Designing a minibinder for an Asticcacaulis nucleotidyltransferase family protein

The target is a nucleotidyltransferase family protein from Asticcacaulis, or possibly one domain of it.

Target sequence: MTQALLRTFDFLSEVMPREPAWRVIGSAALWLSGVPVVPLPADVDVVAPFEVIEGVRKALQVSLPVASRPDERFRSHPFFQYKPDGGVVIDFMGDLEVFSGEWSCLHFESCVSIGEIFVPDLHEQVTIMRRFGRPKDLQRIETVQVFLSDSSFG

Starting binder sequence: MRGKRALLEALRQLSTEEAIDFFRAYFALRFDNPRDDAERERLKREFDEVGRELLEDIRRRARQ

Computed backbone of the complex, before any changes:
């Protein structure tokens, strides 16, 4: 299971642009940032501009439209799922929008590299989770706050 | 190591097999991406420290 997650990050390193135009978000991004989330991420969420995600879709030869579940809070174009051999499912989300009274695009203010993977910094990840506002997002904020208060780590 | 208490608490919530897998992946990721040699050496010490505590916890579980 953890090997599947690591395999998935290796896959992303191979297929995604080297430029920091994309981010992993969600529980996988927390885990990459050193937060010991439990349970381990069962999927990896990737957000980028339309052009980046569409380019990856074509390179992976994923047909459009890929069946996706409607969500009242989130929409993206394109959206598709891909599971690399021995990995976990990746949600690829182009131009991700979040609903909070109105639809608005998710933009990133920060970029942290873990190897060849890009994530928002941990404070921005908390801001995103608050914006998403699902019960699981709010739970994850608490986990991050405990992690940040642990001064025994350097 | 950032969040040592949080990491140990997470490991205690997992089954023995899951905890071992989590521990290995958590540190493997960081060993592959150290910023410099000082960080690599710190990671070795932290790996050993957390690993000892995990091993002791596993032994404790086995006695129950």
């Amino acid at each position: 299971m953890t090997q599947a997650l690591l395999r998935t990050f290796d896959f992303l390193s191979e297929v995604m642009p080297r430029e920091p135009a994309w981010r992993v978000i969600g529980s996988a991004a927390l885990w990459l940032s050193g937060v010991p989330v439990v349970p381990l991420p069962a999927d990896v969420d990737v957000v980028a501009p339309f052009e980046v995600i569409e380019g990856v879709r074509k390179a992976l030869q994923v047909s459009l439209p890929v069946a996706s579940r409607p969500d009242e809070r989130f929409r993206s174009h394109p959206f598709f799922q891909y599971k690399p051999d021995g990995g976990v499912v990746i949600d690829f989300m182009g131009d991700l929008e979040v609903f909070s009274g109105e639809w608005s695009c998710l933009h990133f203010e920060s970029c942290v590299s873990i190897g060849e993977i890009f994530v928002p910094d941990l404070h921005e990840q908390v801001t995103i989770m608050r914006r998403f506002g699902r019960p699981k997002d709010l739970q994850r904020i608490e986990t991050v706050q405990v992690f940040l208060s642990d001064s025994s780590f350097g | 190591m950032r969040g040592k208490r949080a990491l140990l608490e997470a490991l205690r919530q997992l089954s023995t097999e899951e905890a071992i897998d989590f521990f290995r992946a958590y540190f493997a990721l960081r060993f592959d991406n150290p910023r410099d040699d000082a960080e690599r050496e710190r990671l070795k010490r932290e790996f050993d420290e957390v690993g000892r505590e995990l091993l002791e916890d596993i032994r404790r579980r086995a006695r129950q």

Nothing here has been measured: every structure and every effect on binding is a computed prediction.

Is a variant with F22→Q, L29→K and N33→T predicted to bind more tightly than the starting design? No, less tightly. On the binder's second helix, F22 rests against the target's W31, P36 and L40, and L29 against its W31, L32 and I114. In the following loop, N33 hydrogen bonds to the backbone of target G115. The variant cannot be placed reliably. Putting polar side chains on two hydrophobic patches is a likely cause, though this trial does not separate the three substitutions.

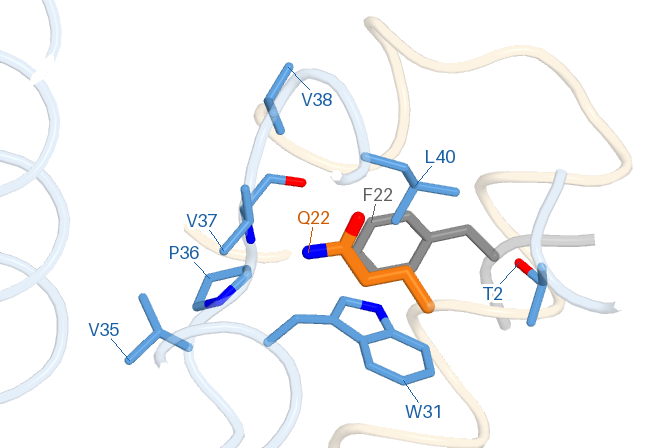
F22→Q, with the old side chain in gray, the new one in orange and target residues including W31, P36 and L40 in blue. Dashes in these pictures mark polar contacts in a single prediction; only those that persist from model to model count as bonds in the text.

Does A6→R leave the binder's affinity intact? No, predicted affinity drops. A6, on the first helix, only grazes the target's P36, F147 and D150. Arginine could in principle pair with that aspartate, but no dependable pose emerges. The space may simply be too tight for so long a side chain.

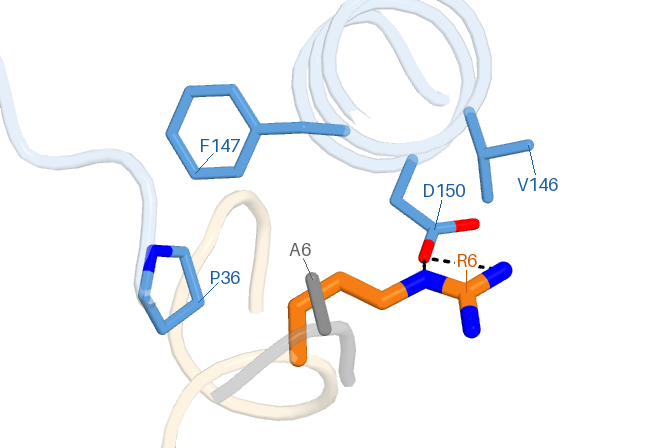
A6→R beside target residues P36, F147 and D150.

In what direction, if any, would M1→Q move binding? In the prediction it stays about where it is. M1, at the binder's N-terminal tip, lies against target F153. The glutamine variant's placement is uncertain, but the outcome suggests that the methionine contact contributes little. The starting design remains the running best.

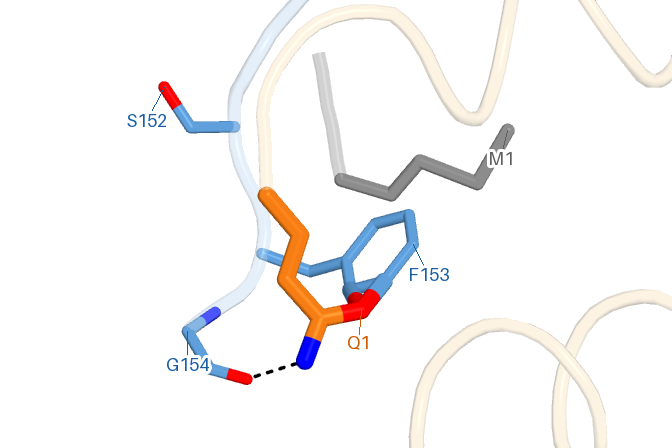
M1→Q near the target's S152, F153 and G154.

Would R24→L compromise binding? No, modelled binding is essentially intact. Neither arginine nor leucine keeps up a contact with the target from this spot on the second helix. Elsewhere, the salt bridge between binder R5 and target D150 disappears at no evident cost. The substitution is not kept.

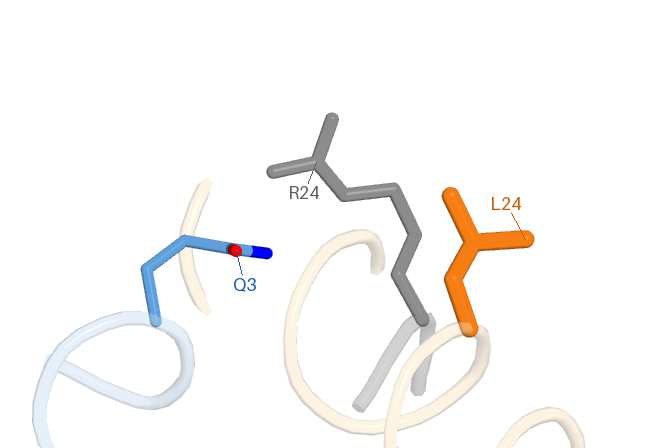
R24→L, shown with target residue Q3.

Does L14→K disrupt the binder's association with the target? Yes, association is predicted to suffer. L14 sits in the loop between the first two helices and just brushes target V38. So slight a contact does not explain the loss, and the lysine variant offers no trustworthy pose to inspect.

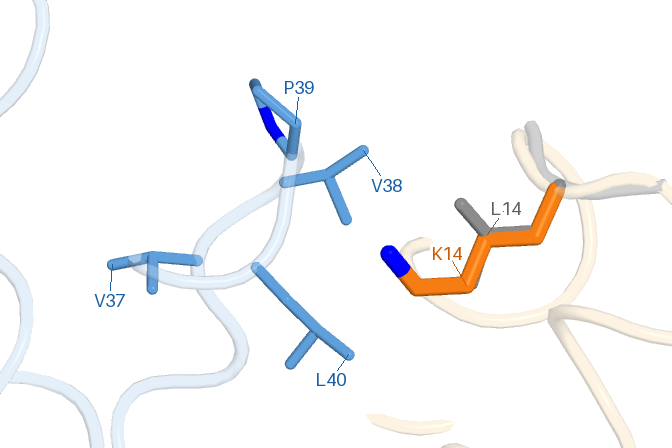
L14→K laid onto the earlier design's pose, near target V37, V38, P39 and L40.

Does a variant with F22→Y, A25→R and R30→S bind more tightly than the running best? No, it is expected to bind less tightly. All three positions are on the second helix. F22 covers the target's W31, P36 and L40, A25 tucks against its T2, L6 and W31, and R30 hydrogen bonds to the backbone of its W31. Arginine may crowd position 25, and serine may be too short to keep that bond. With no reliable pose and three simultaneous changes, none can be singled out.

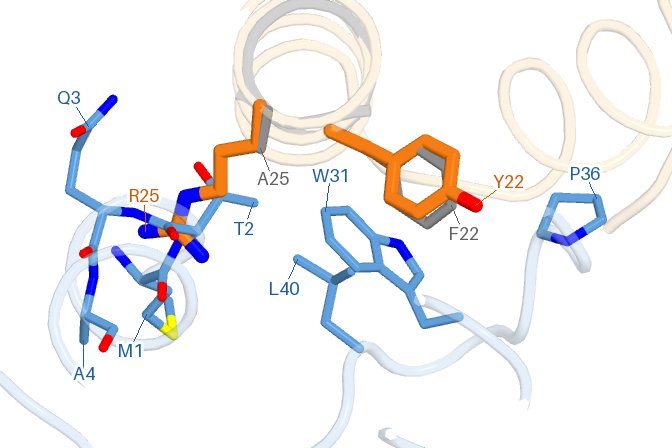
F22→Y and A25→R laid onto the earlier design's pose, with target T2, W31, P36 and L40.

Do R2→L, L7→I and L29→Y together leave affinity intact? No, computed affinity falls. Near the N-terminus, R2 makes only glancing contact with target F147 and F153. L7, on the first helix, leans on target P36, while L29 occupies the patch formed by W31, L32 and I114. The new arrangement is uncertain. A hydroxyl on that oily patch or a beta-branched isoleucine in the helix could be costly, but neither is tested alone.

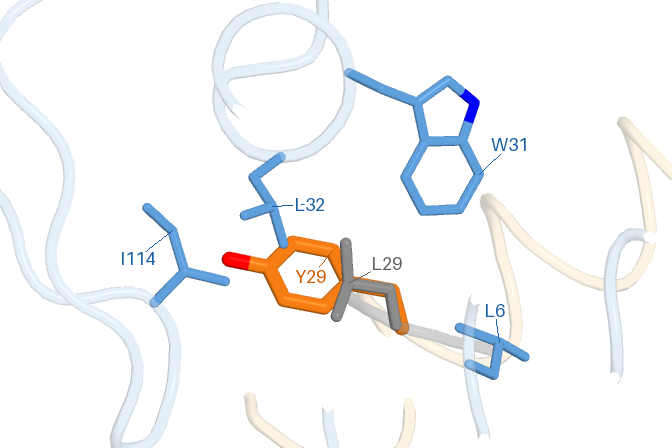
L29→Y overlaid on the earlier design's pose, among target L6, W31, L32 and I114.

Which way, if any, would F22→V move predicted binding? Downward. Valine is hydrophobic, but it is much shorter than the phenylalanine that spans target W31, P36 and L40, and less comfortable in a helix. The variant finds no convincing pose. Greasiness alone seems insufficient here, and the side chain probably needs reach as well.

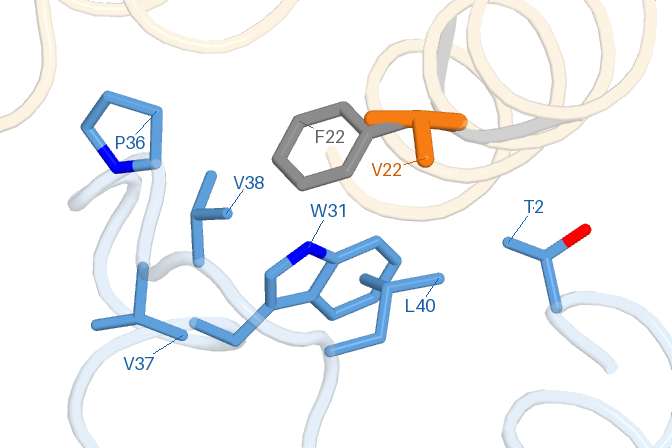
F22→V laid onto the earlier design's pose, facing target W31, P36 and L40.

Would A10→W compromise binding? Yes, binding is predicted to weaken. From the first helix, A10 sets its methyl group directly against target P36. There is no reliable placement for the variant, but a plausible reading is that tryptophan's bulky rings keep the helix from approaching the proline.

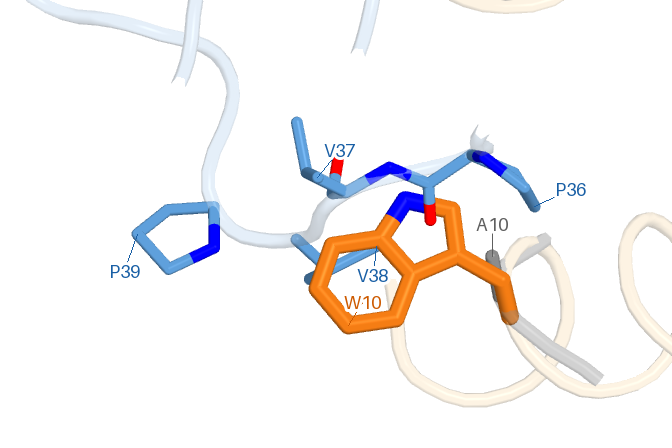
A10→W overlaid on the earlier design's pose, beside target residues P36 to P39.

Does M1→G disrupt association with the target? No, computed association is about the same. Glycine removes the side chain that lies against target F153. Although the resulting pose is uncertain, the outcome agrees with the glutamine trial in suggesting that this contact is dispensable. The substitution is not carried forward.

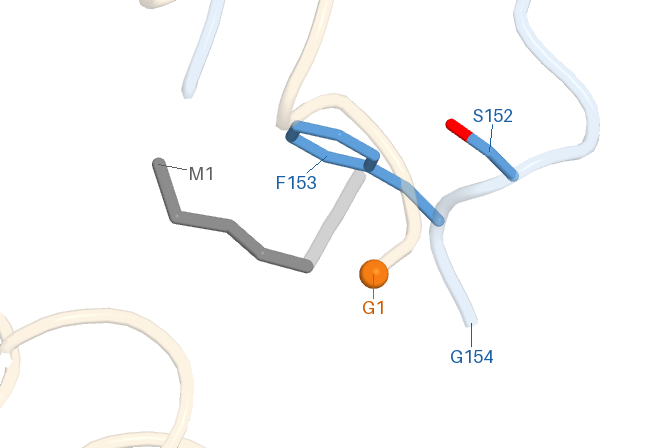
M1→G near target S152, F153 and G154.

Does the M1→F variant bind more tightly than the running best? No, less tightly, according to the prediction. One might imagine the new ring stacking on target F153, but no dependable pose supports that. The contacts do not explain why phenylalanine is penalized where glutamine and glycine are tolerated. The running best is still the starting design.

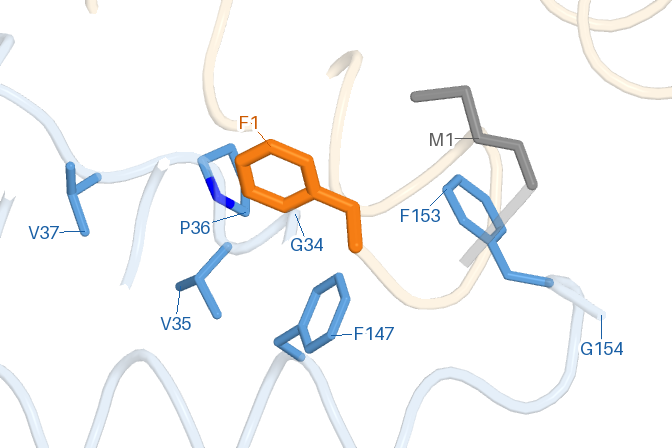
M1→F laid onto the earlier design's pose, with target P36, F147 and F153.

Does F22→Y on its own leave affinity intact? Predicted affinity actually increases, and by a large margin. Like phenylalanine, tyrosine lies against target P36 and L40, but it also hydrogen bonds to W31 and to the backbone of P36 and V37. This target loop offers polar backbone groups beside hydrophobic side chains, which probably suits a ring tipped with a hydroxyl. The earlier loss with this substitution therefore seems to stem from its companions, A25→R and R30→S. Y22 is kept in the new running best.

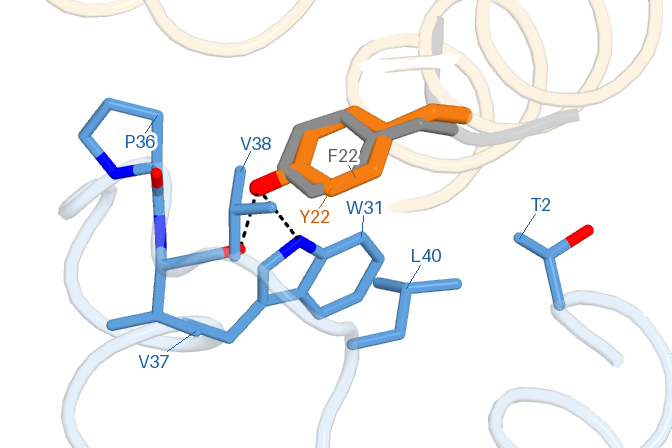
F22→Y among the target's W31, P36, V37 and L40.

In what direction would M1→L, A25→L and N33→K move binding? Downward, in the prediction. Position 1 stays peripheral, grazing target S152 instead of F153. L25 adds target L5 and L40 to alanine's contacts. K33 gives up asparagine's packing against target I114 and G115 and its bond to the G115 backbone, and merely skims E116. Binder Y22 also loses its hydrogen bond to target W31, and binder Y26 its packing there. The larger leucine may unsettle its neighbors, though the loop change could matter as much. None of the three is kept.

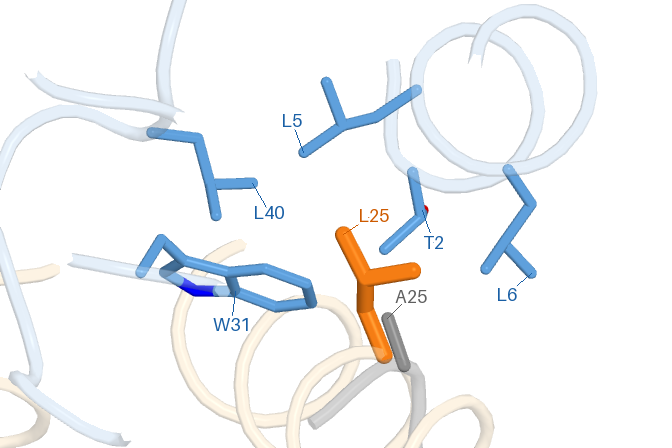
A25→L with target residues T2, L5, L6, W31 and L40.

Would A6→R, Y26→H and L29→Y compromise binding? Yes, predicted binding falls sharply. In the running best, A6 nestles against target P36 and F147, and its backbone bonds to D150. Y26, on the second helix, contacts target W31 and G34 and bonds to the G34 backbone, while L29 covers W31, L32 and I114. The variant has no reliable pose, perhaps because three anchors are disturbed at once. Only A6→R has also been tried alone, so the blame cannot be divided. The running best stands.

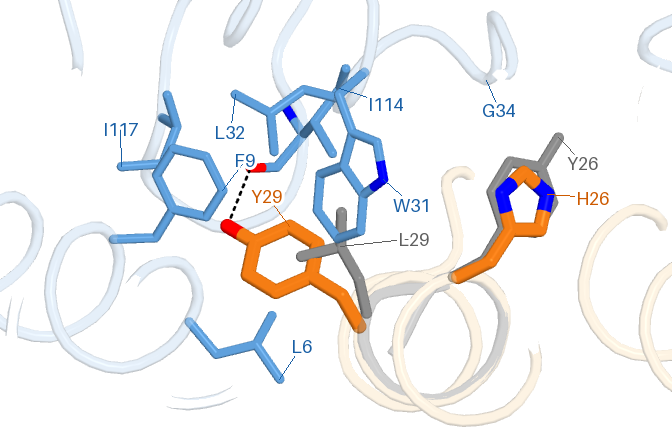
L29→Y and Y26→H near target W31, L32, G34 and I114.

Does L29→F disrupt association with the target? No, it is predicted to promote it. Phenylalanine keeps leucine's contacts with target W31, L32 and I114 and reaches L6 as well, although binder A25 loses its packing against W31. The larger ring appears to fill this hydrophobic patch more fully. That hints that any trouble with tyrosine here lies in its hydroxyl, but tyrosine has appeared only alongside other substitutions. F29 joins Y22 in the running best.

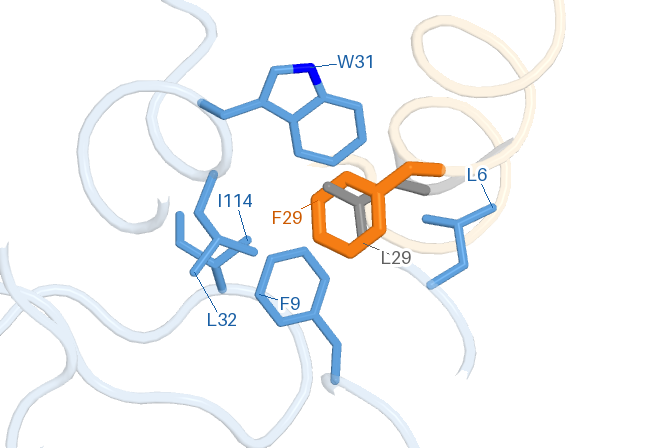
L29→F among the target's L6, F9, W31, L32 and I114.

Does a variant with M1→Q, R2→S and A25→G bind more tightly than the running best? Yes, it is predicted to bind more tightly. M1 brushes target D150, whereas Q1 has no lasting contact. R2 rests on target S151, whereas S2 only skims D150, S151 and S152. A25 lies against target T2, whereas G25 lightly touches T2, L6 and W31. The salt bridge from binder R5 to target D150 goes too. These thinner contacts do not explain the gain. Glycine might let the helix settle closer, but no single substitution can take the credit. All three are carried forward.

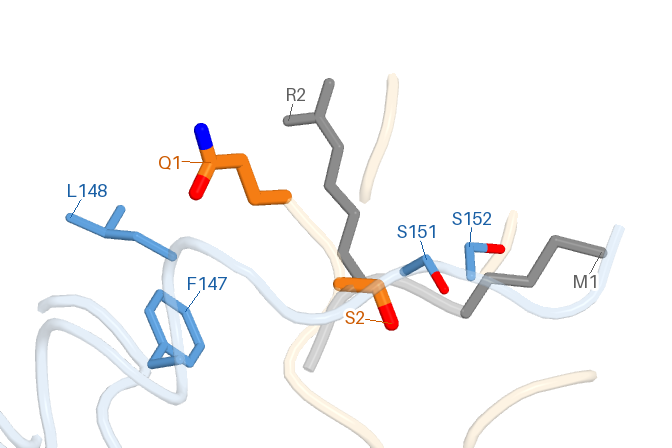
R2→S and M1→Q near target F147, L148, S151 and S152.

Does G3→V leave affinity intact? Yes, computed affinity is about unchanged. In the N-terminal loop, G3 hardly meets target F147 and D150, while valine packs against F147. Binder S2 gains packing against target D150 and a hydrogen bond to the S151 backbone, and binder R5 regains its salt bridge. However, the backbone of binder K4 loses its bond to D150. The gains and the loss may cancel, and the substitution is not kept.

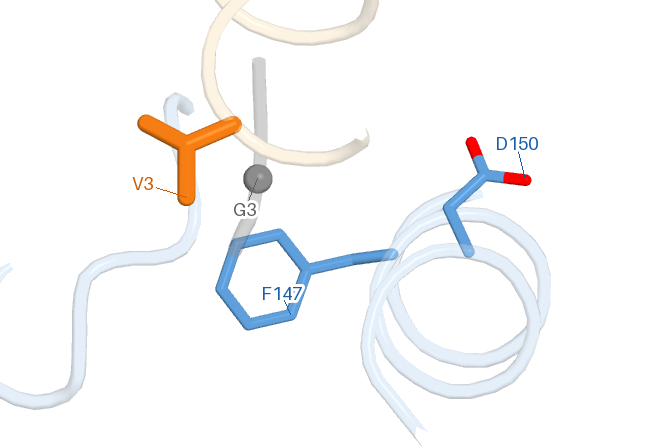
G3→V beside target residues F147 and D150.

The best design overall carries M1→Q, R2→S, F22→Y, A25→G and L29→F. It is predicted to bind far better than the starting design, and its interface is modelled with confidence.

Final binder sequence: QSGKRALLEALRQLSTEEAIDYFRGYFAFRFDNPRDDAERERLKREFDEVGRELLEDIRRRARQ

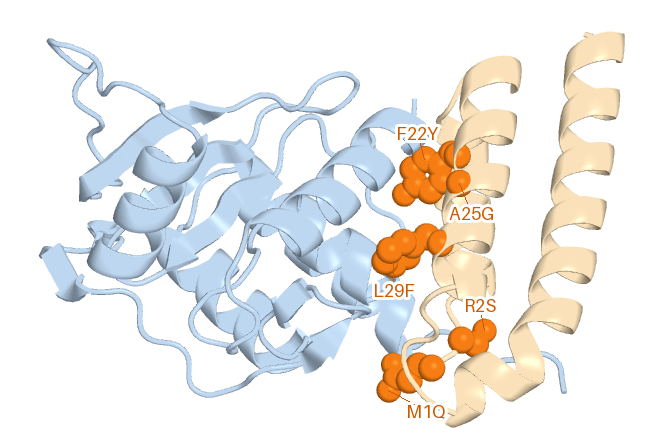
The whole final complex, with the target in pale blue, the binder in pale orange and side chains that differ from the start as orange spheres.

Against this target, the predictions favor three aromatic residues along the binder's second helix, each matched to its surroundings. Position 22 does best with tyrosine, which in the final design lies against target P36 and L40 and hydrogen bonds to the V37 backbone. Y26 similarly combines packing against target W31 and G34 with a bond to the G34 backbone, though it is never varied alone. Position 29 favors the wholly nonpolar ring of phenylalanine, set against target L6, W31, L32 and I114.

On the first helix, binder A6, L7 and A10 gather around target P36, and the predictions favor small side chains at 6 and 10. The backbone of binder residues 4 to 6 hydrogen bonds to target D150, while the salt bridge to that aspartate appears optional. At the edges, binder Q13 meets target V38, and binder D21 and R35 hydrogen bond to target T2 and S33, respectively. Position 25 is alanine or glycine in every favored design, and position 1 needs no contact at all.

The predictions argue against bulk at 6 and 10, valine at 22, lysine at 14 and phenylalanine at 1. On the weaker evidence of combined substitutions, they also discourage glutamine at 22, large side chains at 25, and a charge or hydroxyl at 29.